# Fitting a nanobody to a tyrosine-rich site on a DUF7793 protein

A surface that mixes tyrosines with charged residues poses a double problem: a binder must cover the aromatic rings while finding partners for the polar groups it shields from water. The target here, a DUF7793 domain-containing protein from Flavobacteriaceae, presents such a site across its helices and loops. All structures and outcomes below are computed from a structural model, and although plausible, none has been verified by measurement.

Target sequence: MKKSFENSYATYSLVNNILCVSYKKGQLITLPAAKKIVSDRLRLQDHISLPVLCNISDFQYANYAARNYLAHTGSLLTQAVAIVCADIEQQSMSTYFIDVCVPSVPTRVFLDEPSAFQFLHNYKKVRL

Starting nanobody: EVQLVESGGGLVQAGGSLRLSCVASGIDVGDAPLAWYRQPPGNERDWVATIEEDRLHYADSVKGRFTVSRDNAKNTLYLQMNSLEPEDTATYYCWDLIRRIWGQGTLVTVSS

The predicted pose of the binder on its target:
């Protein structure tokens, strides 16, 4: 099983059935980049729905079109999203994202990965 | 080199109004996603409002009282503050979302 994958925008890894996506430094994410990020995520998932951890510690900015795509169409095969921020400014940005784009799946913001994993653990169950 | 310079702060009575300015250099205010933050005395910086392209968003605590606007010819972002309350007392900062650059801040004091 592939445990990690990388493209120009992000690094993907599967940790205990949680898909971790870490955004790369210095990227301004527009709609084409968002589509590539999602397309590669879906390829890695191979039709399996997973909870997703998004680490944005190194992230710079995504415009509205990119964020809206990620929040709706780009949430395909995600059970929930945890956004992990490095600081309070990123936390405010992520709260703004949620308030404006209203993601299609449960989405919460965290300042540490352990808390994010704990939240996502509640969504690891596939319907029986 | 990007610089943001806030001005327009001062002492104002509760219920009053004040307009803050953020003059930018090194960026185009019309293209840049910008925000206003405030730091009450002894507290953390709180988000106030964001302008991004044609979209304006406000914190619940200021909705209906504060308005963001810009003047591209003067390369200036404005914060119009109405119905001011003592709880609005803070240093107000302009913030560049892309470059993560703060201005120096301008102090607003609202007396009861």
């Amino acid at each position: 099983m592939k445990k990690s994958f990388e493209n120009s925008y992000a690094t993907y890894s599967l940790v205990n059935n949680i898909l971790c996506v870490s955004y790369k430094k210095g990227q301004l994410i527009t709609l084409p980049a968002a589509k590539k990020i999602v397309s590669d995520r879906l390829r890695l998932q191979d039709h399996i729905s997973l909870p997703v951890l998004c680490n944005i510690s190194d992230f710079q900015y995504a415009n509205y079109a990119a964020r809206n795509y990620l929040a709706h169409t780009g949430s395909l095969l995600t059970q929930a999203v945890a956004i992990v921020c490095a600081d309070i400014e990123q936390q405010s940005m992520s709260t703004y994202f949620i308030d404006v784009c209203v993601p299609s799946v449960p989405t919460r913001v965290f300042l540490d990965e352990p808390s994010a994993f704990q939240f996502l653990h509640n969504y690891k169950k596939v319907r029986l | 080199e990007v610089q943001l310079v806030e001005s327009g702060g001062g002492l104002v009575q509760a219920g009053g109004s004040l307009r803050l300015s953020c003059v930018a250099s090194g960026i185009d205010v019309g293209d840049a996603p910008l925000a206003w933050y405030r730091q009450p005395p002894g507290n953390e910086r709180d988000w106030v409002a964001t302008i991004e392209e044609d979209r304006l968003h406000y914190a619940d605590s200021v909705k209906g009282r504060f308005t963001v606007s810009r003047d591209n010819a003067k390369n200036t972002l404005y914060l119009q503050m109405n119905s001011l309350e003592p709880e609005d007392t803070a240093t107000y900062y302009c913030w560049d979302l892309i470059r993560r650059i703060w201005g120096q801040g301008t102090l607003v004091t609202v007396s009861s």

Numbering runs sequentially along each chain, without an antibody scheme. Initially, binder Pro33, Leu97 and Ile98 surround target Tyr61, while binder Trp47, Thr50 and His57 meet target Tyr96. The binder's Glu52 hydrogen-bonds to both tyrosines and forms a salt bridge with target Arg67.

## 1. Valine in place of Thr50, methionine in place of Leu97

This variant is expected to be a much stronger binder than the starting nanobody and becomes the current lead. In CDR2, valine rests on target Tyr96 as threonine does, but offers a methyl group instead of a hydroxyl. In CDR3, methionine keeps leucine's contact with target Tyr61 and also reaches Tyr96. Elsewhere, binder Glu44 meets target Ile88, while packing against target Gln60 and Gln90 is lost. Better nonpolar coverage of Tyr96 may explain the gain, though this comparison cannot apportion it.

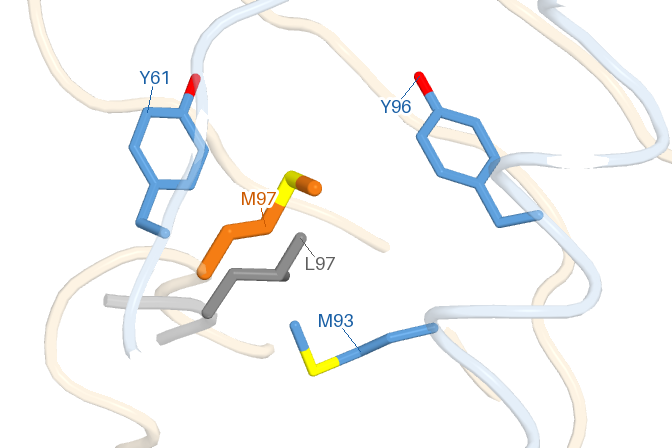
Methionine (orange) in place of binder Leu97 (gray), with target Tyr61, Met93 and Tyr96 in blue. Dashes in these pictures mark polar contacts in a single prediction; the description keeps to bonds found in a majority of the models.

## 2. Valine in place of Glu52, phenylalanine in place of Ile98

The pair makes a far poorer predicted binder than the current lead and is discarded. No reliable bound arrangement emerges. Valine cannot reproduce the polar bonds of CDR2's Glu52, and phenylalanine may crowd the place where Ile98 meets target Tyr61. Either could be responsible.

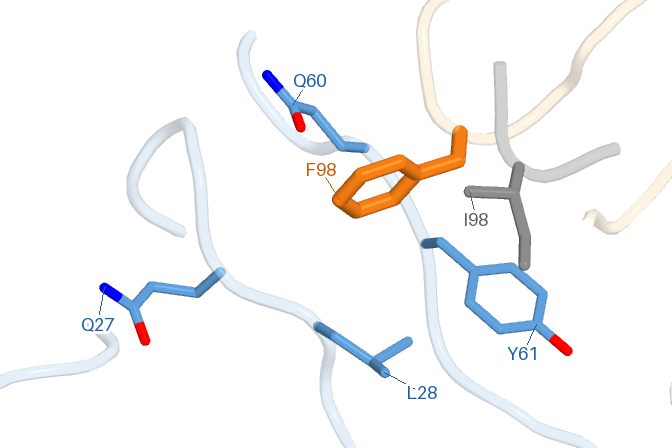
Phenylalanine in place of binder Ile98, with target Leu28, Gln60 and Tyr61.

## 3. Tyrosine in place of Glu52, leucine in place of Arg100

A much weaker binder is expected, so the current lead stands. In the lead, CDR3's Arg100 hydrogen-bonds to the target backbone at Phe59 and Gln60, pairs with target Glu89 and lies against Met93. Removing both charged side chains plausibly costs too many polar bonds, but the variant's placement is too uncertain to tell.

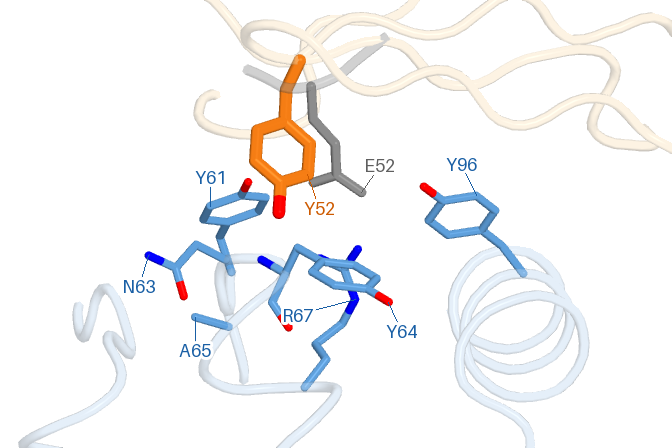
Tyrosine in place of binder Glu52, superimposed on the earlier design's pose, with target Tyr61, Arg67 and Tyr96.

## 4. Tryptophan in place of Pro33, methionine in place of Ile98

This variant is a poorer predicted binder and is not kept. Tryptophan in CDR1 and methionine in CDR3 both still touch target Tyr61, and the backbone hydrogen bond from position 98 to target Gln60 survives. The framework even gains hydrogen bonds to target Ser92 and Glu89, so the contacts do not explain the decline.

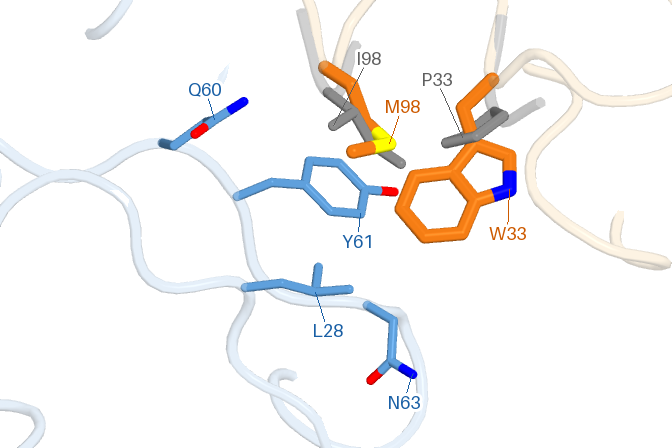
Tryptophan in place of binder Pro33 and methionine in place of Ile98, with target Gln60, Tyr61 and Asn63.

## 5. Phenylalanine in place of Glu52

With this mutation alone, the nanobody is expected to be a far weaker binder, and Glu52 stays. The complex cannot be modelled with confidence. A bulky, uncharged ring cannot replace the carboxylate's bonds to target Tyr61, Tyr96 and Arg67, which suggests that this network anchors the interface.

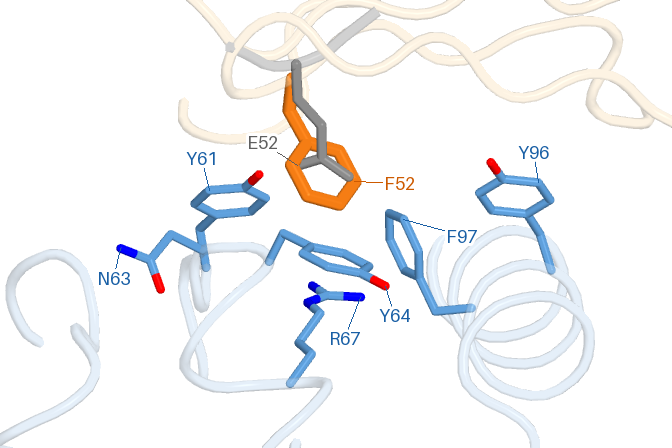
Phenylalanine in place of binder Glu52, with target Tyr61, Tyr64, Arg67 and Tyr96.

## 6. Alanine in place of Glu52, leucine in place of Ile98

The result is a much poorer predicted binder, and both mutations are dropped. Again, no dependable binding geometry appears. Alanine is too small to crowd the site, so the missing carboxylate is a likelier common cause than bulk, although the leucine could contribute here.

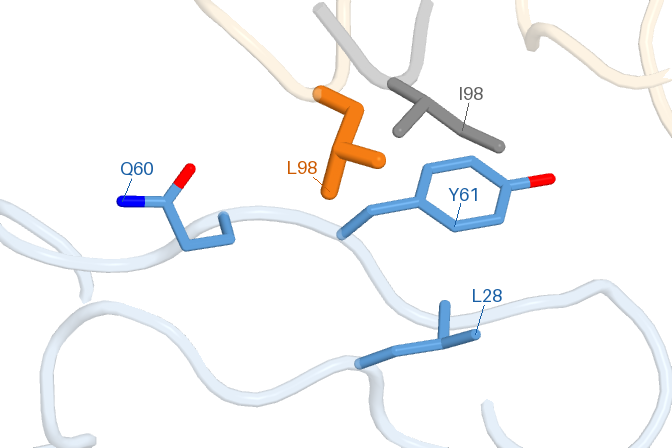
Leucine in place of binder Ile98, with target Leu28, Gln60 and Tyr61.

## 7. Glutamine in place of both Pro33 and Arg100

Predicted binding is about the same, and the current lead is retained. Binder Gln33 only grazes target Tyr61. Binder Gln100 keeps the hydrogen bonds to the target backbone at Phe59 and Gln60, but gives up the Glu89 salt bridge and Met93 contact. A positive charge at this position therefore seems dispensable.

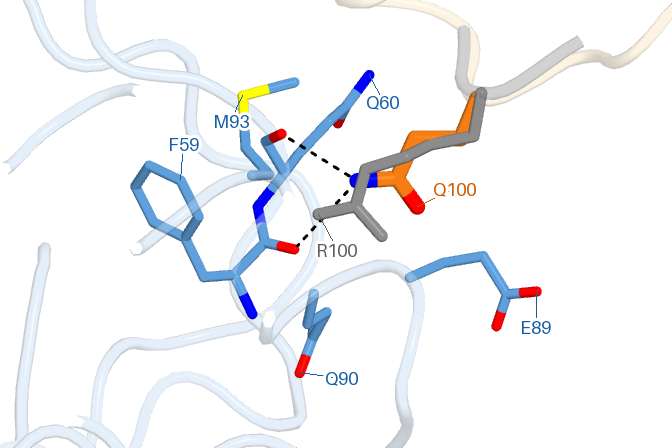
Glutamine in place of binder Arg100, with target Phe59, Gln60, Glu89 and Met93.

## 8. Leucine in place of Ile98

This variant is an essentially equivalent predicted binder, so isoleucine remains. Both isomers lie against target Tyr61, and both bond to target Gln60 through their backbone. That tolerance points to alanine at binder position 52 as the main liability in variant 6.

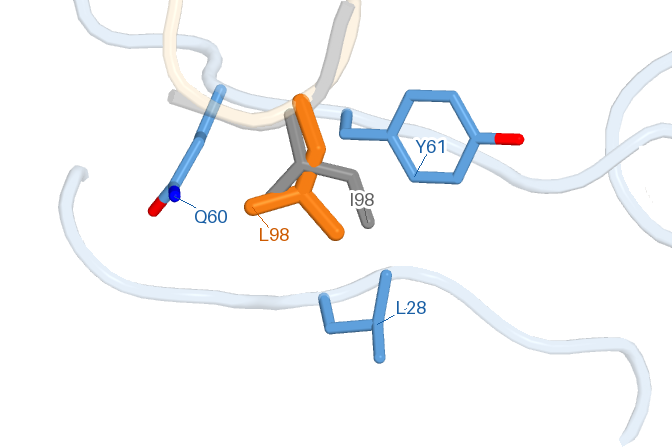
Leucine in place of binder Ile98, shown beside target Leu28, Gln60 and Tyr61.

## 9. Threonine in place of Val50, isoleucine in place of Arg55

Together these CDR2 mutations give a poorer predicted binder, and neither is carried forward. Position 50 still contacts target Tyr96, position 55 still contacts target Tyr64, and additional contacts appear elsewhere. Returning a hydroxyl to the surface against Tyr96 may be the cost, but the contacts alone do not show why.

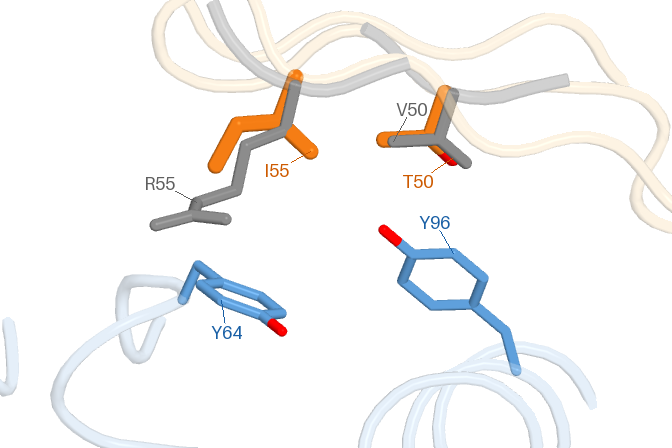
Threonine in place of binder Val50 and isoleucine in place of Arg55, with target Tyr64 and Tyr96.

## 10. Leucine in place of Arg55, glutamine in place of Arg100

Little change in binding is expected, and the current lead stays. Leucine takes over arginine's contact with target Tyr64, suggesting that this contact needs no charge. Glutamine keeps only the hydrogen bond to the backbone of target Gln60. New packing of binder Trp47 against target Thr95, and of binder His57 against Tyr64, may offset the losses.

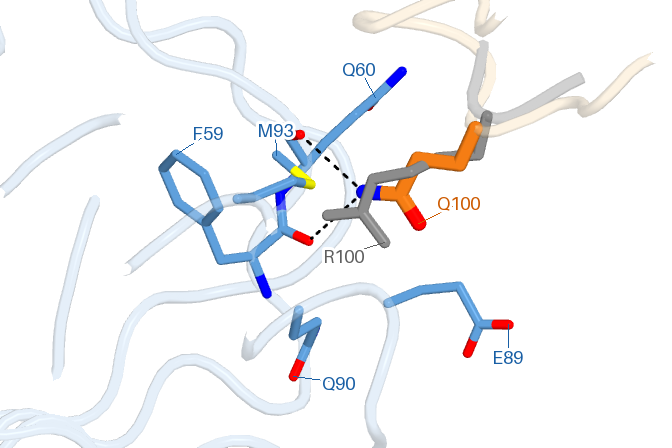
Glutamine in place of binder Arg100, shown beside target Phe59, Gln60, Glu89 and Met93.

## 11. Phenylalanine in place of His57

This variant is expected to be a stronger binder and becomes the current lead. Histidine at this CDR2 position touches target Tyr96 and Val100; phenylalanine keeps both and adds target Tyr64. Its larger, less polar ring probably suits this hydrophobic patch, outweighing the lost contact between binder Glu44 and target Ile88.

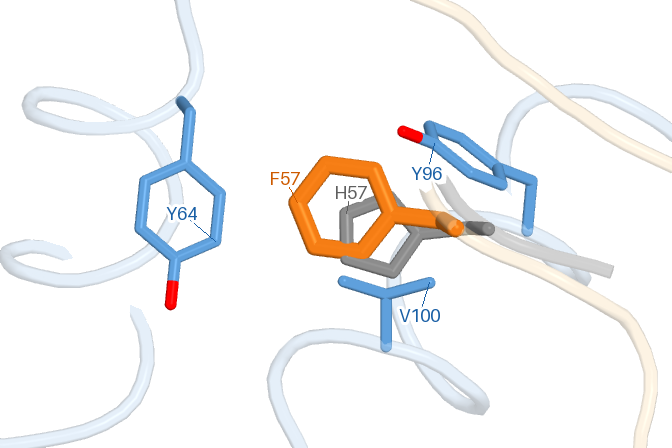
Phenylalanine in place of binder His57, with target Tyr64, Tyr96 and Val100.

## 12. Threonine in place of Val50, lysine in place of Arg100

The combination is a far poorer predicted binder and is set aside. Lysine touches target Gln60 and bonds to its backbone but, despite its charge, loses arginine's links to target Phe59, Glu89 and Met93. Threonine stays against target Tyr96, while binder Trp47 loses its hydrogen bond and packing with target Asp99. The two mutations' shares cannot be separated.

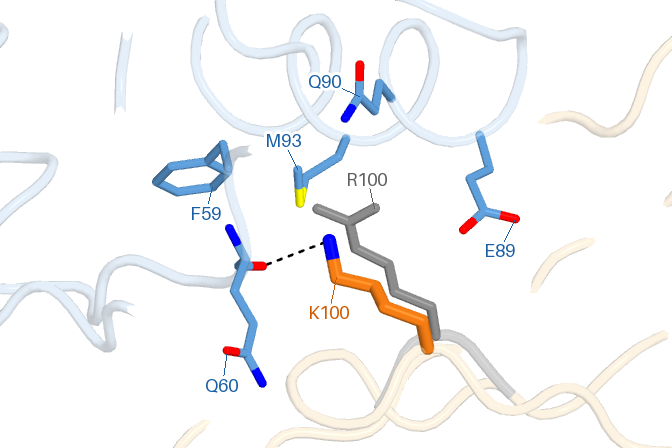
Lysine in place of binder Arg100, with target Phe59, Gln60, Glu89 and Met93.

## 13. Arginine in place of Pro33, aspartate in place of Arg100

This nanobody is expected to be a much weaker binder, leaving the current lead unchanged. Its position on the target is uncertain. Aspartate may be repelled by target Glu89 and fall short of the loop backbone, while arginine may fit badly beside target Tyr61.

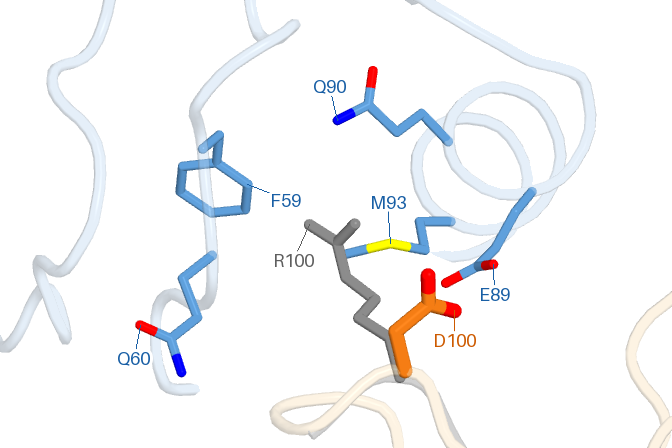
Aspartate in place of binder Arg100, superimposed on the earlier design's pose, with target Phe59, Gln60 and Glu89.

## 14. Isoleucine in place of both Arg55 and Leu56

The variant is a comparable predicted binder and is not adopted. Binder Ile55 only brushes target Tyr64, and position 56 makes no lasting target contact with either side chain. This stretch of CDR2 appears to contribute little.

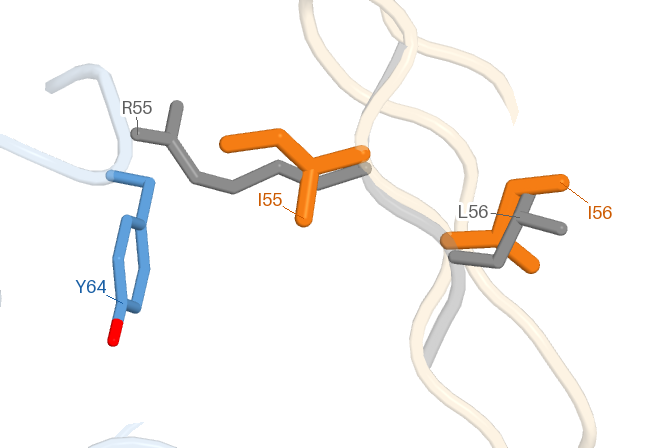
Isoleucine in place of binder Arg55 and Leu56, with target Tyr64.

## 15. Leucine in place of Trp95, histidine in place of Arg100

These CDR3 mutations yield a better predicted binder, which becomes the current lead. Both smaller side chains keep contact with target Met93 and release Glu89. Histidine loses the bond to target Phe59, but lies against Gln60 and still bonds to its backbone. In the binder framework, Arg45 now forms a salt bridge with Glu89, and Glu44 regains target Ile88. Reduced bulk may let the framework settle against this helix, though neither mutation can be credited alone.

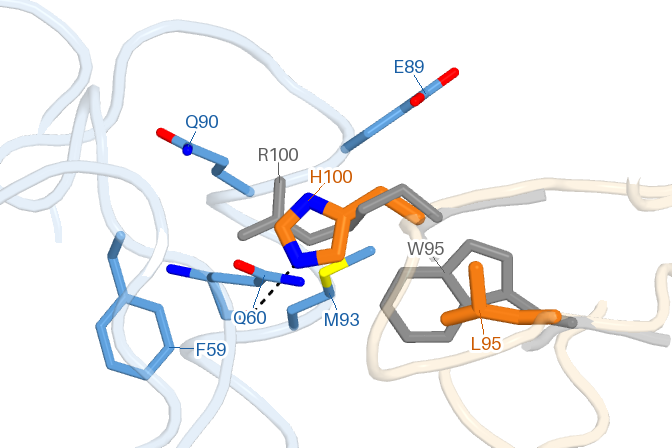
Leucine in place of binder Trp95 and histidine in place of Arg100, with target Gln60, Glu89 and Met93.

## 16. Threonine in place of Val50

On its own, this reversion gives a much poorer predicted binder, so valine is kept. Threonine still touches target Tyr96, but binder Phe57 loses that ring and binder Trp47 parts from target Asp99. New contacts between binder Glu52 and target Tyr64 do not compensate. As in variants 9 and 12, a hydroxyl probably sits poorly in this largely nonpolar cluster.

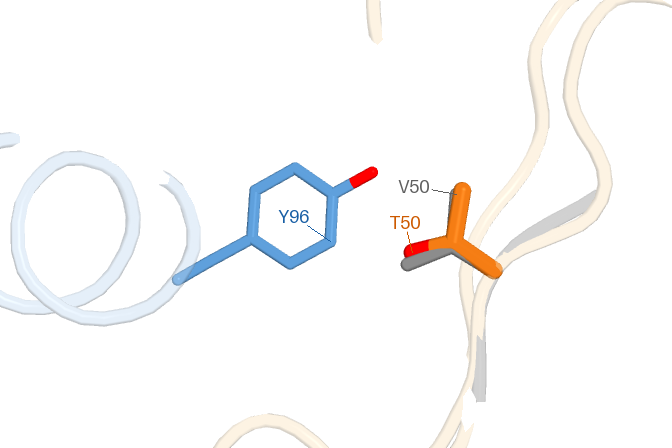
Threonine in place of binder Val50, with target Tyr96.

## What the target asks of a binder

The best design overall is variant 15, which carries Val50, Phe57, Leu95, Met97 and His100. It is expected to be a far stronger binder than the starting nanobody, and its interface is modelled with confidence.

Final sequence: EVQLVESGGGLVQAGGSLRLSCVASGIDVGDAPLAWYRQPPGNERDWVAVIEEDRLFYADSVKGRFTVSRDNAKNTLYLQMNSLEPEDTATYYCLDMIRHIWGQGTLVTVSS

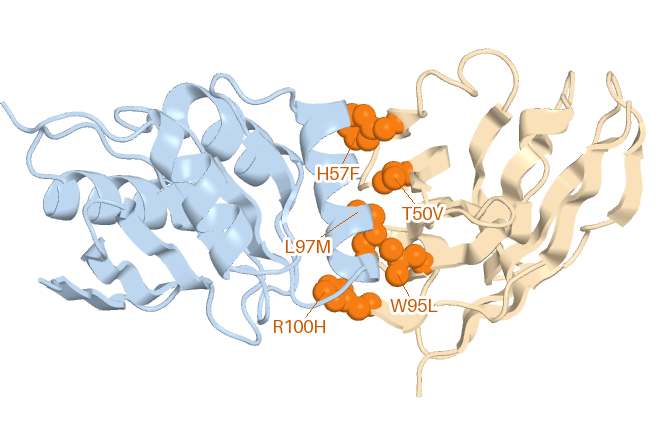
The final complex, with the target in pale blue, the binder in pale orange and side chains that differ from the start as orange spheres.

The predictions favor a polar anchor with nonpolar packing around it. Binder Glu52 supplies the anchor, linking target Tyr61, Tyr96 and Arg67. Around target Tyr96, single mutations support valine at binder position 50 and phenylalanine at 57. Binder Trp47 and Met97 complete this cluster, although their individual contributions are untested.

At binder position 100, the predictions favor a hydrogen-bond donor that reaches the backbone of target Gln60, with histidine faring best when paired with leucine at binder position 95. Binder position 98 accepts isoleucine or leucine, and 55 appears tolerant of aliphatic residues. The clearest things to avoid are losing the carboxylate at 52 and placing threonine's hydroxyl at 50. Aspartate at 100 and very large side chains at 33 also look unfavorable, though that evidence comes only from paired mutations.